# Changing a nanobody against a phage head-tail connector protein

The target is a phage head-tail connector protein from Coriobacteriales, possibly a single domain of it: MALLDEVRSAVRVSDGYYDPELKTLIDAALFDMQNKGVLKEFIGDDENSYPAIVKQAIVLFAKANFGLDNDEADRFMRTYNVIVCSLLNGTGGIAGVGK

The starting binder is a nanobody: QVQLVESGGGLVQAGGSLRLSCAASGRTSGIFAMGWFRQAPGKEREIVGAIAWPSGSTYYADSVRGRVTISRDYAQNTVYLQMNSLKPEDTAVYYCAAILRFNGLSPLDEEAYDYWGQGTQVTVSS

A model of the two together, with the target as the first chain:
Amino acid sequence: MALLDEVRSAVRVSDGYYDPELKTLIDAALFDMQNKGVLKEFIGDDENSYPAIVKQAIVLFAKANFGLDNDEADRFMRTYNVIVCSLLNGTGGIAGVGK
Amino acid sequence: QVQLVESGGGLVQAGGSLRLSCAASGRTSGIFAMGWFRQAPGKEREIVGAIAWPSGSTYYADSVRGRVTISRDYAQNTVYLQMNSLKPEDTAVYYCAAILRFNGLSPLDEEAYDYWGQGTQVTVSS
Repeated sequence: MALLDEVRSAVRVSDGYYDPELKTLIDAALFDMQNKGVLKEFIGDDENSYPAIVKQAIVLFAKANFGLDNDEADRFMRTYNVIVCSLLNGTGGIAGVGK
Repeated sequence: QVQLVESGGGLVQAGGSLRLSCAASGRTSGIFAMGWFRQAPGKEREIVGAIAWPSGSTYYADSVRGRVTISRDYAQNTVYLQMNSLKPEDTAVYYCAAILRFNGLSPLDEEAYDYWGQGTQVTVSS
């Protein structure tokens, strides 16, 4: 399943009307992770190579930032930040992070 | 503190091709996106297209879809606009722009862009 499809489903829209906004949020998450120091091997140009936890982080970022009224945005961003922190420690602290 | 310098503009015959380039210099340690805009005489400036830096995903205005290609040289902080099948209505000043901090806006949105070049003239003669 393409990452855009996963994000679209997660924000509960059913067609491509919002795809430009969702693509922007995917890139915003990648940009944020890159600026924080997440290694390119986790967030490179090929989305098929992203670990599942990276895709989860991108989904959480999109859920936090899509739409105008988002009472859960802080919770989603806190979970996102926990995942980013884990990725920054990505040799010792995340052994066994799987599919 | 970022400067954008366009090049490659000029006079070209209808049906011809032209390649614009724009290099970012200065404090460029994080580019979210770079884009191309154009302003024809008497018209408002409009988006042509953009490219996101992290993924390389491109965004195009509907009016130019299929005739232009945007690409980037990630390492040189340079964006390119390849224009083909040029028409007189493509005559405009073409501006390079960059987003260095994500602000919630799409790369298709002019308000998203932090930095602007001085522009380069493209003139398509019939």

Residues are numbered sequentially along each chain, not by an antibody scheme. The site is mostly helical and centers on the target's K23, T24, D27, A28, F31 and Q34. The binder reaches it chiefly through its three variable loops, CDR1, CDR2 and CDR3.

All structures and effects here are computed predictions, plausible but not checked by experiment. Each mutant is made from, and compared with, the incumbent, meaning the best design so far.

## G to N at position 30

What is your best estimate: does G to N at position 30 strengthen, weaken or preserve binding?

Prediction: Strengthens, by this estimate. The glycine in the binder's CDR1 only grazes the target's F31. Asparagine rests against F31 and Q34 and hydrogen-bonds to Q34 and N35. Its amide can both donate and accept hydrogen bonds, which probably suits those target amides. This mutant becomes the incumbent.

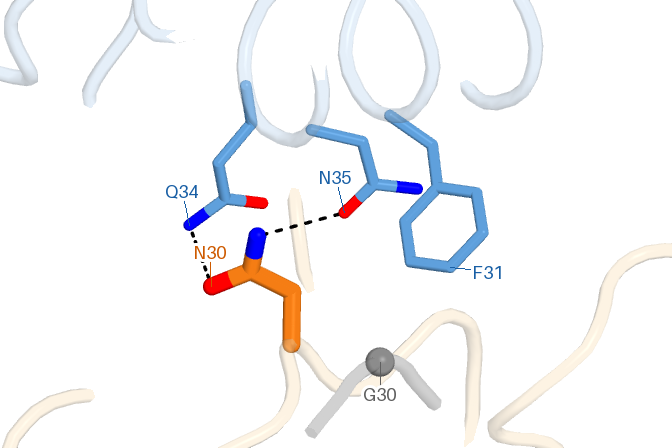
G to N at position 30 beside the target's F31, Q34 and N35, with the old side chain gray, the new one orange and target residues blue. The close-ups each come from a single predicted structure, whose polar contacts are dashed; the text follows the consensus of the predictions, so the two can differ.

## S to W at position 55

If S to W at position 55 were made, would binding suffer?

Prediction: Yes, severely. The serine in CDR2 hydrogen-bonds to the target's D27, whereas the mutant has no reliable modelled pose. A bulky indole is probably a poor substitute for a small hydroxyl beside that carboxylate. S55 stays.

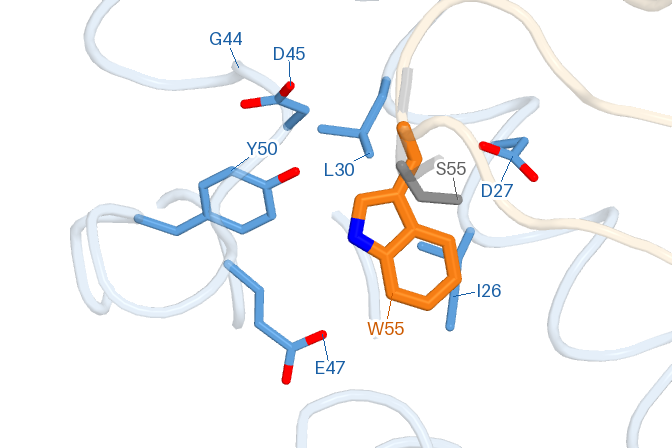
S to W at position 55, with the target's D27, L30, D45 and nearby residues.

## S to L at position 106

With S to L at position 106, is binding tightened or loosened?

Prediction: Seemingly neither. The serine in CDR3 just brushes the target's T24. Leucine lies against P20, E21 and T24, and the binder's F32 also reaches T24. The extra contact brings no clear benefit, so the change is not carried forward.

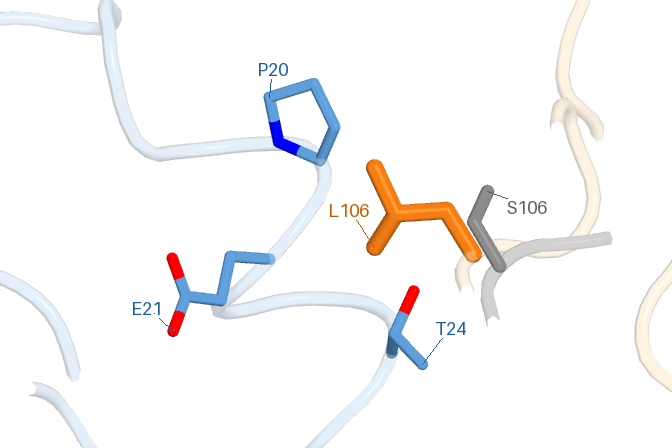
S to L at position 106, with the target's P20, E21 and T24.

## F to W at position 102

Is binding impaired by F to W at position 102?

Prediction: Not at all; it is enhanced. The phenylalanine in CDR3 contacts the target's T24, A28 and F31. Tryptophan keeps A28 and F31 and trades T24 for L25 and F61, so the larger ring appears to cover this hydrophobic patch better. The binder's Y59 also gains hydrogen bonds to the side chain and backbone of T24. The new incumbent carries N30 and W102.

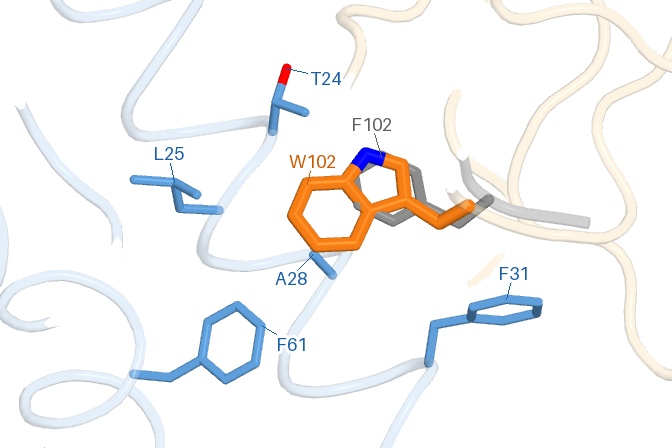
F to W at position 102, with the target's T24, L25, A28, F31 and F61.

## Y to R at position 59

Would you expect Y to R at position 59 to strengthen, weaken or preserve binding?

Prediction: Weakens it greatly, by this estimate. The tyrosine in CDR2 leans against the target's K23 and hydrogen-bonds to T24. With arginine, no dependable pose emerges. A flexible side chain may be unable to replace a rigid ring that holds a hydroxyl in place. Y59 stays.

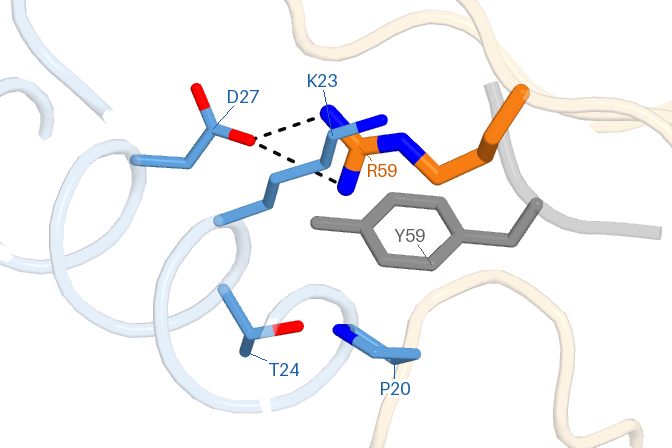
Y to R at position 59, with the target's P20, K23, T24 and D27.

## Y to S at position 59

Would binding suffer if Y to S at position 59 were made?

Prediction: Yes, badly. Serine keeps a hydroxyl but seems too short to deliver it: the bonds to the target's T24 disappear and K23 is scarcely reached. The binder's P54 also loses contact with D27. A new salt bridge from the binder's framework R72 to the target's D45 does not compensate, and the incumbent stands.

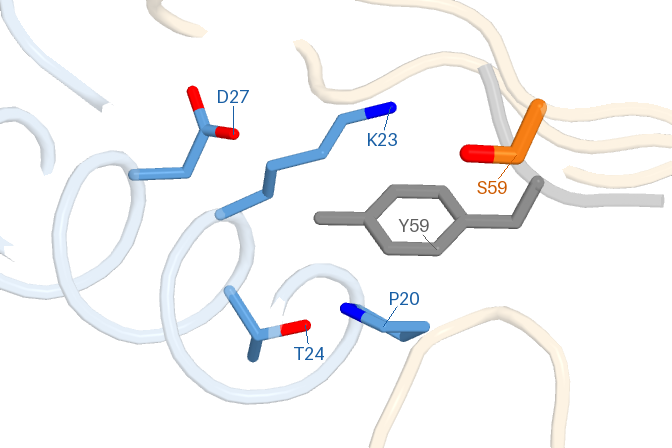
Y to S at position 59, with the target's P20, K23, T24 and D27.

## Y to A at position 59

Does Y to A at position 59 tighten or loosen binding?

Prediction: Loosens it sharply, by the look of it. Alanine has neither the ring that meets the target's K23 nor the hydroxyl that can bond to T24, and the binder cannot be placed with confidence. The change is dropped.

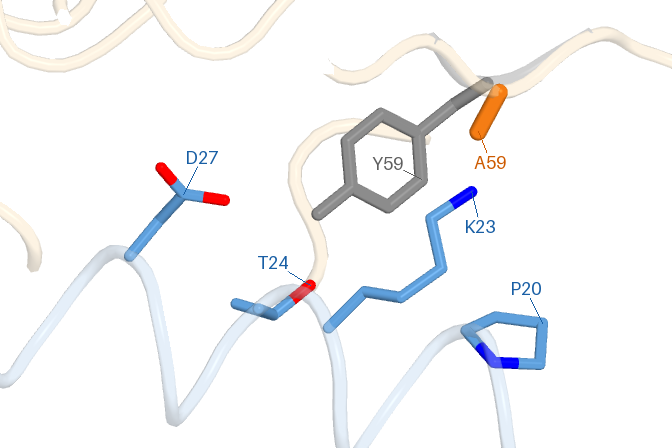
Y to A at position 59, overlaid on the incumbent's pose, with the target's P20, K23, T24 and D27.

## F to A at position 32

Is binding impaired by F to A at position 32?

Prediction: Yes, heavily impaired. The phenylalanine in CDR1 lies across the target's D27, A28 and F31, in the middle of the site. The alanine mutant has no trustworthy pose, plausibly because a methyl group leaves that surface uncovered. F32 stays.

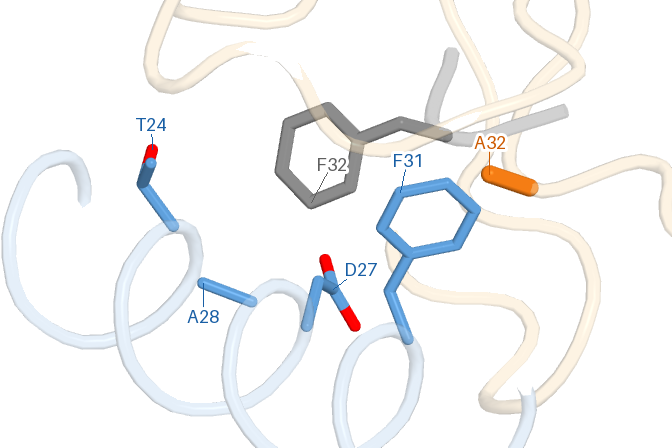
F to A at position 32, with the target's T24, D27, A28 and F31.

## P to K at position 54

What is your estimate for P to K at position 54: stronger, weaker or unchanged binding?

Prediction: Much weaker, by this estimate. The proline in CDR2 sits against the target's D27, L30 and F31. Lysine might in principle pair with D27, but no convincing pose results. A long, charged side chain probably fits poorly beside the hydrophobic L30 and F31. The incumbent stands.

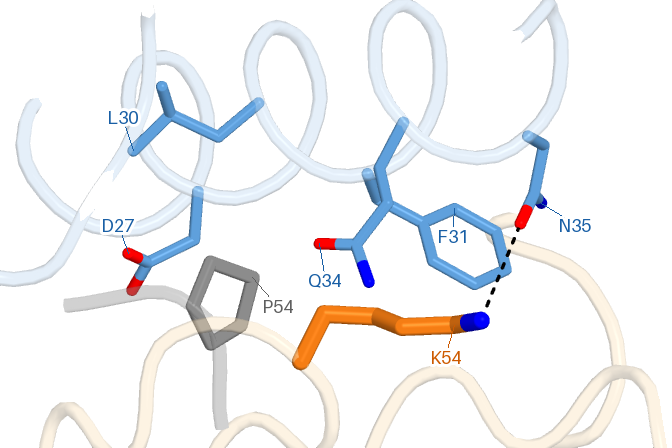
P to K at position 54, with the target's D27, L30, F31, Q34 and N35.

## Y to K at position 59

If Y to K at position 59 were made, would binding suffer?

Prediction: Yes, greatly. In place of tyrosine's contacts with the target's K23 and T24, lysine gives only an uncertain pose. Like arginine, it offers length without a rigid aromatic ring, and its charge may be unwelcome near K23. Y59 stays.

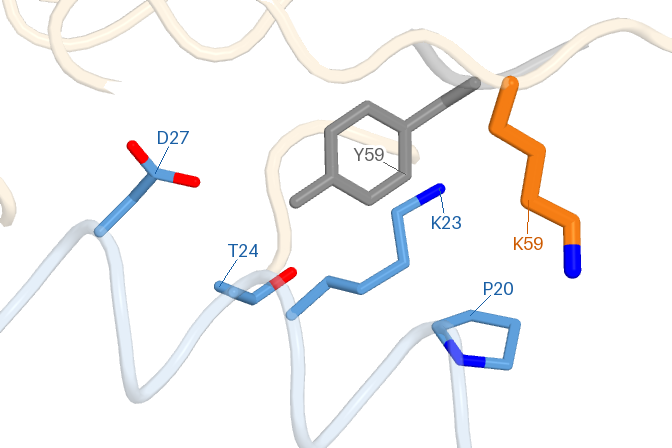
Y to K at position 59, overlaid on the incumbent's pose, with the target's P20, K23, T24 and D27.

## L to K at position 105

With L to K at position 105, is binding tightened or loosened?

Prediction: Loosened a great deal, by the look of it. Both side chains at this CDR3 position hardly reach the target's T24, so direct contact does not explain the result. Elsewhere, the binder's N30 loses its close fit against Q34, P54 leaves D27, and S55 loses its backbone bond to D27, although Y59 gains a bond there. The charge may disturb the loop and shift the binder. L105 stays.

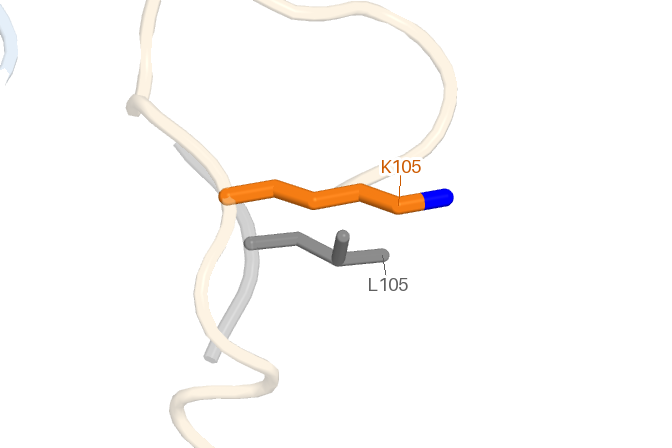
L to K at position 105, with no target residue near enough to be drawn.

## L to F at position 105

Is binding impaired by L to F at position 105?

Prediction: No, it is about preserved. Phenylalanine, like leucine, only skims the target's T24, and the binder's Y59 loses its bond to the T24 side chain at no clear cost. Given the lysine result, this position seems to prefer a hydrophobic residue, perhaps to support the loop. The incumbent keeps its leucine.

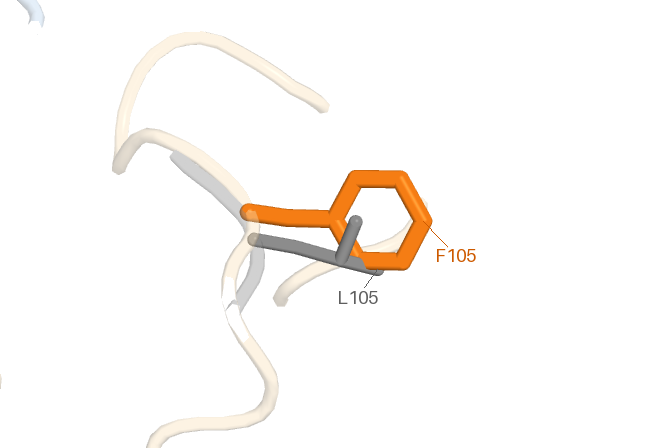
L to F at position 105, with no target residue close enough to be shown.

## L to R at position 100

By your estimate, does L to R at position 100 strengthen, weaken or preserve binding?

Prediction: Weakens it greatly. Leucine and arginine at this CDR3 position both make only glancing contact with the target's F31. However, the binder's N30 loses its hold on Q34 and N35, while Y59 gains a bond to D27. The harm appears indirect, perhaps arising from how the loops sit together. L100 stays.

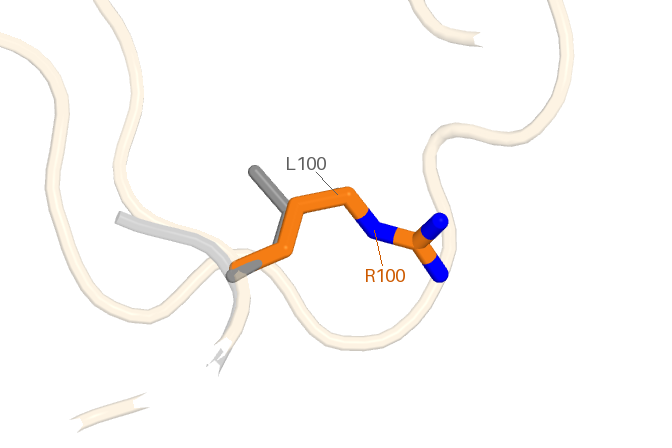
L to R at position 100, with no target residue within drawing range.

## F to L at position 32

Would binding suffer with F to L at position 32?

Prediction: Yes, severely. Leucine is hydrophobic too, yet the mutant lacks a reliable pose. Covering the target's D27, A28 and F31 seems to take the size or flat face of the aromatic ring. The change is dropped.

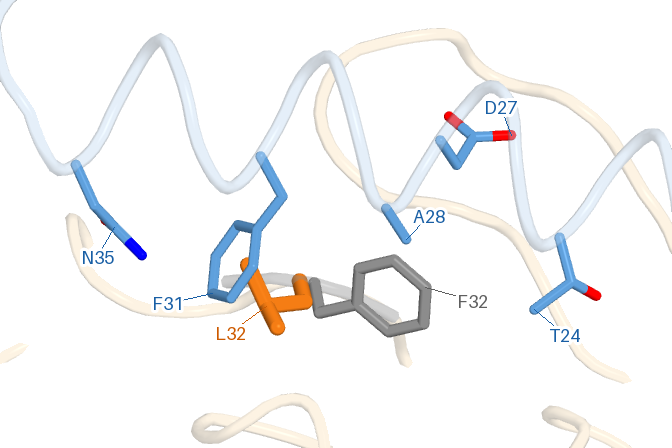
F to L at position 32, overlaid on the incumbent's pose, with the target's T24, D27, A28, F31 and N35.

## Y to L at position 59

Is binding tightened or loosened by Y to L at position 59?

Prediction: Much loosened, by the look of it. Leucine meets the target's P20 instead of K23 and has no hydroxyl to offer T24. The binder's N30 also loses its contacts with Q34 and N35, and a salt bridge from R72 to the target's D45 again fails to compensate. Hydrophobic bulk alone appears insufficient, and Y59 stays.

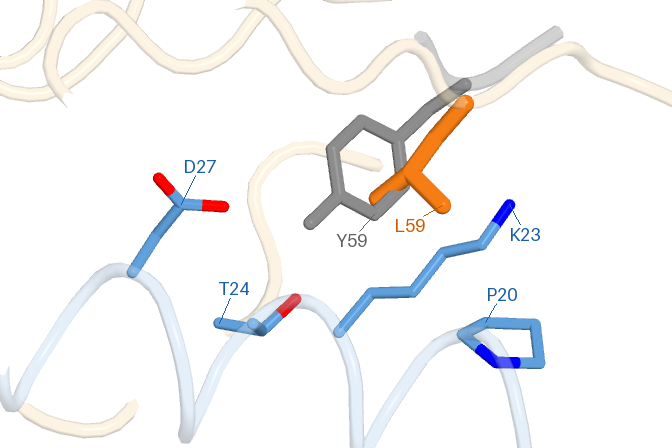
Y to L at position 59, with the target's P20, K23, T24 and D27.

## N to G at position 30

Is binding impaired by N to G at position 30?

Prediction: Yes, impaired. Restoring glycine removes the hydrogen bonds to the target's Q34 and N35 and leaves only a faint touch on F31. The binder's W102 also slips off F31, and Y59 loses its bond to the T24 side chain. Asparagine thus appears to help even with W102 present, and it stays.

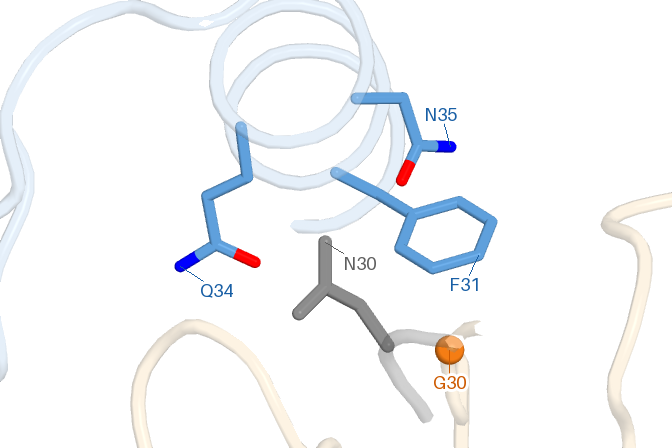
N to G at position 30, with the target's F31, Q34 and N35.

## P to V at position 54

What is your best estimate: does P to V at position 54 strengthen, weaken or preserve binding?

Prediction: Strengthens, by this estimate. Proline contacts the target's D27, L30 and F31, whereas valine nestles against L30 and Q34. Unlike lysine it is compact and nonpolar, and it may let CDR2 settle differently than proline does.

The binder's Y59 gains hydrogen bonds to D27 and the backbone of K23, giving up the one to the T24 side chain. Its N30 loses the bond to Q34, and S55 loses its backbone bond to D27. The contacts alone do not show why this exchange is favorable. The new incumbent carries N30, V54 and W102.

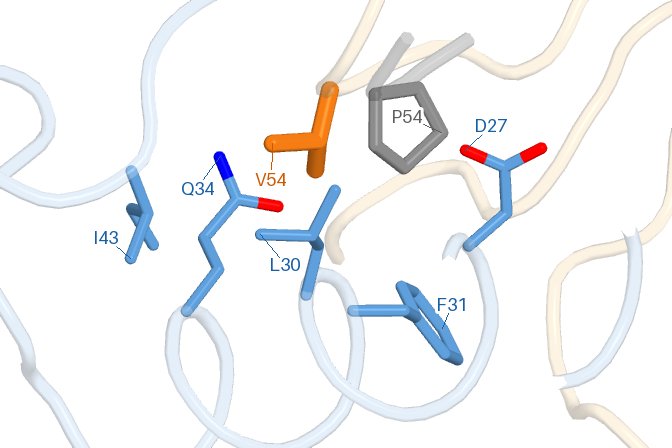
P to V at position 54, with the target's D27, L30, F31, Q34 and I43.

## P to M at position 107

If P to M at position 107 were made, would binding suffer?

Prediction: Yes, greatly. The proline in CDR3 rests on the target's T24. Methionine keeps that contact, reaches D27 and bonds to T24 through its own backbone. The binder's F32 and W102 also gain contact with T24, and V54 with F31.

However, the binder's T58 and Y59 lose hydrogen bonds to K23, and N30 draws away from Q34. Those losses, or the loss of proline's rigidity, may outweigh the gains. P107 stays.

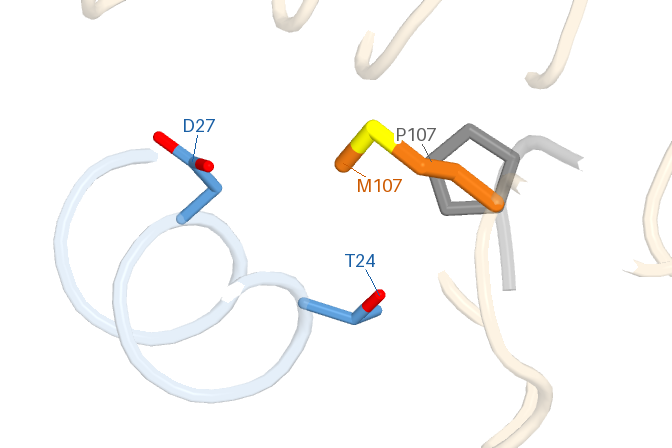
P to M at position 107, with the target's T24 and D27.

## F to S at position 32

With F to S at position 32, is binding tightened or loosened?

Prediction: Greatly loosened, by the look of it. A small polar side chain replaces the ring that covers the target's D27, A28 and F31, and no credible pose is found. As with alanine and leucine, the missing ring is the likely cause. The incumbent stands.

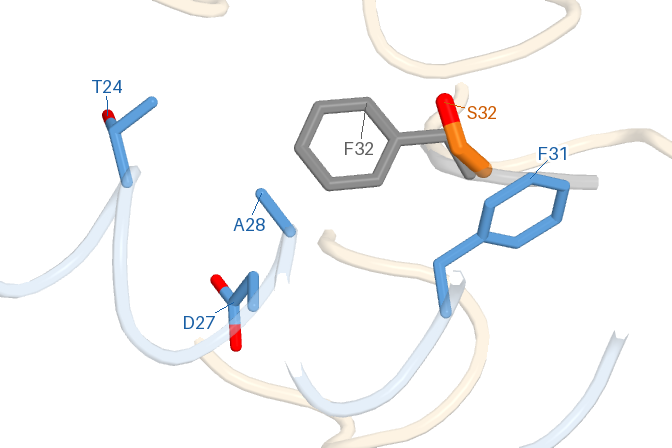
F to S at position 32, with the target's T24, D27, A28 and F31.

## The best design and what the target wants

The best design combines G to N at position 30, P to V at position 54 and F to W at position 102. It is predicted to bind far better than the starting nanobody, with a confidently modelled interface.

Its sequence is: QVQLVESGGGLVQAGGSLRLSCAASGRTSNIFAMGWFRQAPGKEREIVGAIAWVSGSTYYADSVRGRVTISRDYAQNTVYLQMNSLKPEDTAVYYCAAILRWNGLSPLDEEAYDYWGQGTQVTVSS

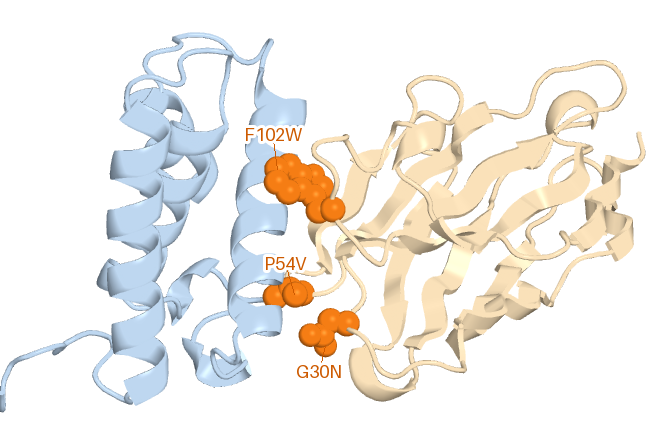
The whole final complex, with the target pale blue, the binder pale orange and the side chains that differ from the start as orange spheres.

The predictions favor aromatic side chains at the core of the interface. The binder's F32 covers the target's D27, A28 and F31, and W102 extends over L25, A28, F31 and F61. Y59 supplies both a ring against K23 and hydrogen bonds to D27 and the backbone of K23 and T24. No replacement tried for F32 or Y59 is tolerated.

Around that core, they favor compact residues in the binder: an amide at 30 for the target's Q34 and N35, valine at 54 against L30 and Q34, serine at 55 to bond with D27, and proline at 107 against T24. The framework's Y74 bonds to Q34 and its R72 pairs with D45, though R72 also lies near the like-charged K40; neither position is tested by a change.

The predictions argue against tryptophan at 55, methionine at 107 and positive charge at 54, 59, 100 or 105, even though the last two positions hardly meet the target. Extra contact, as with leucine at 106, is not enough in itself. The favored changes match the local chemistry while leaving the aromatic core in place.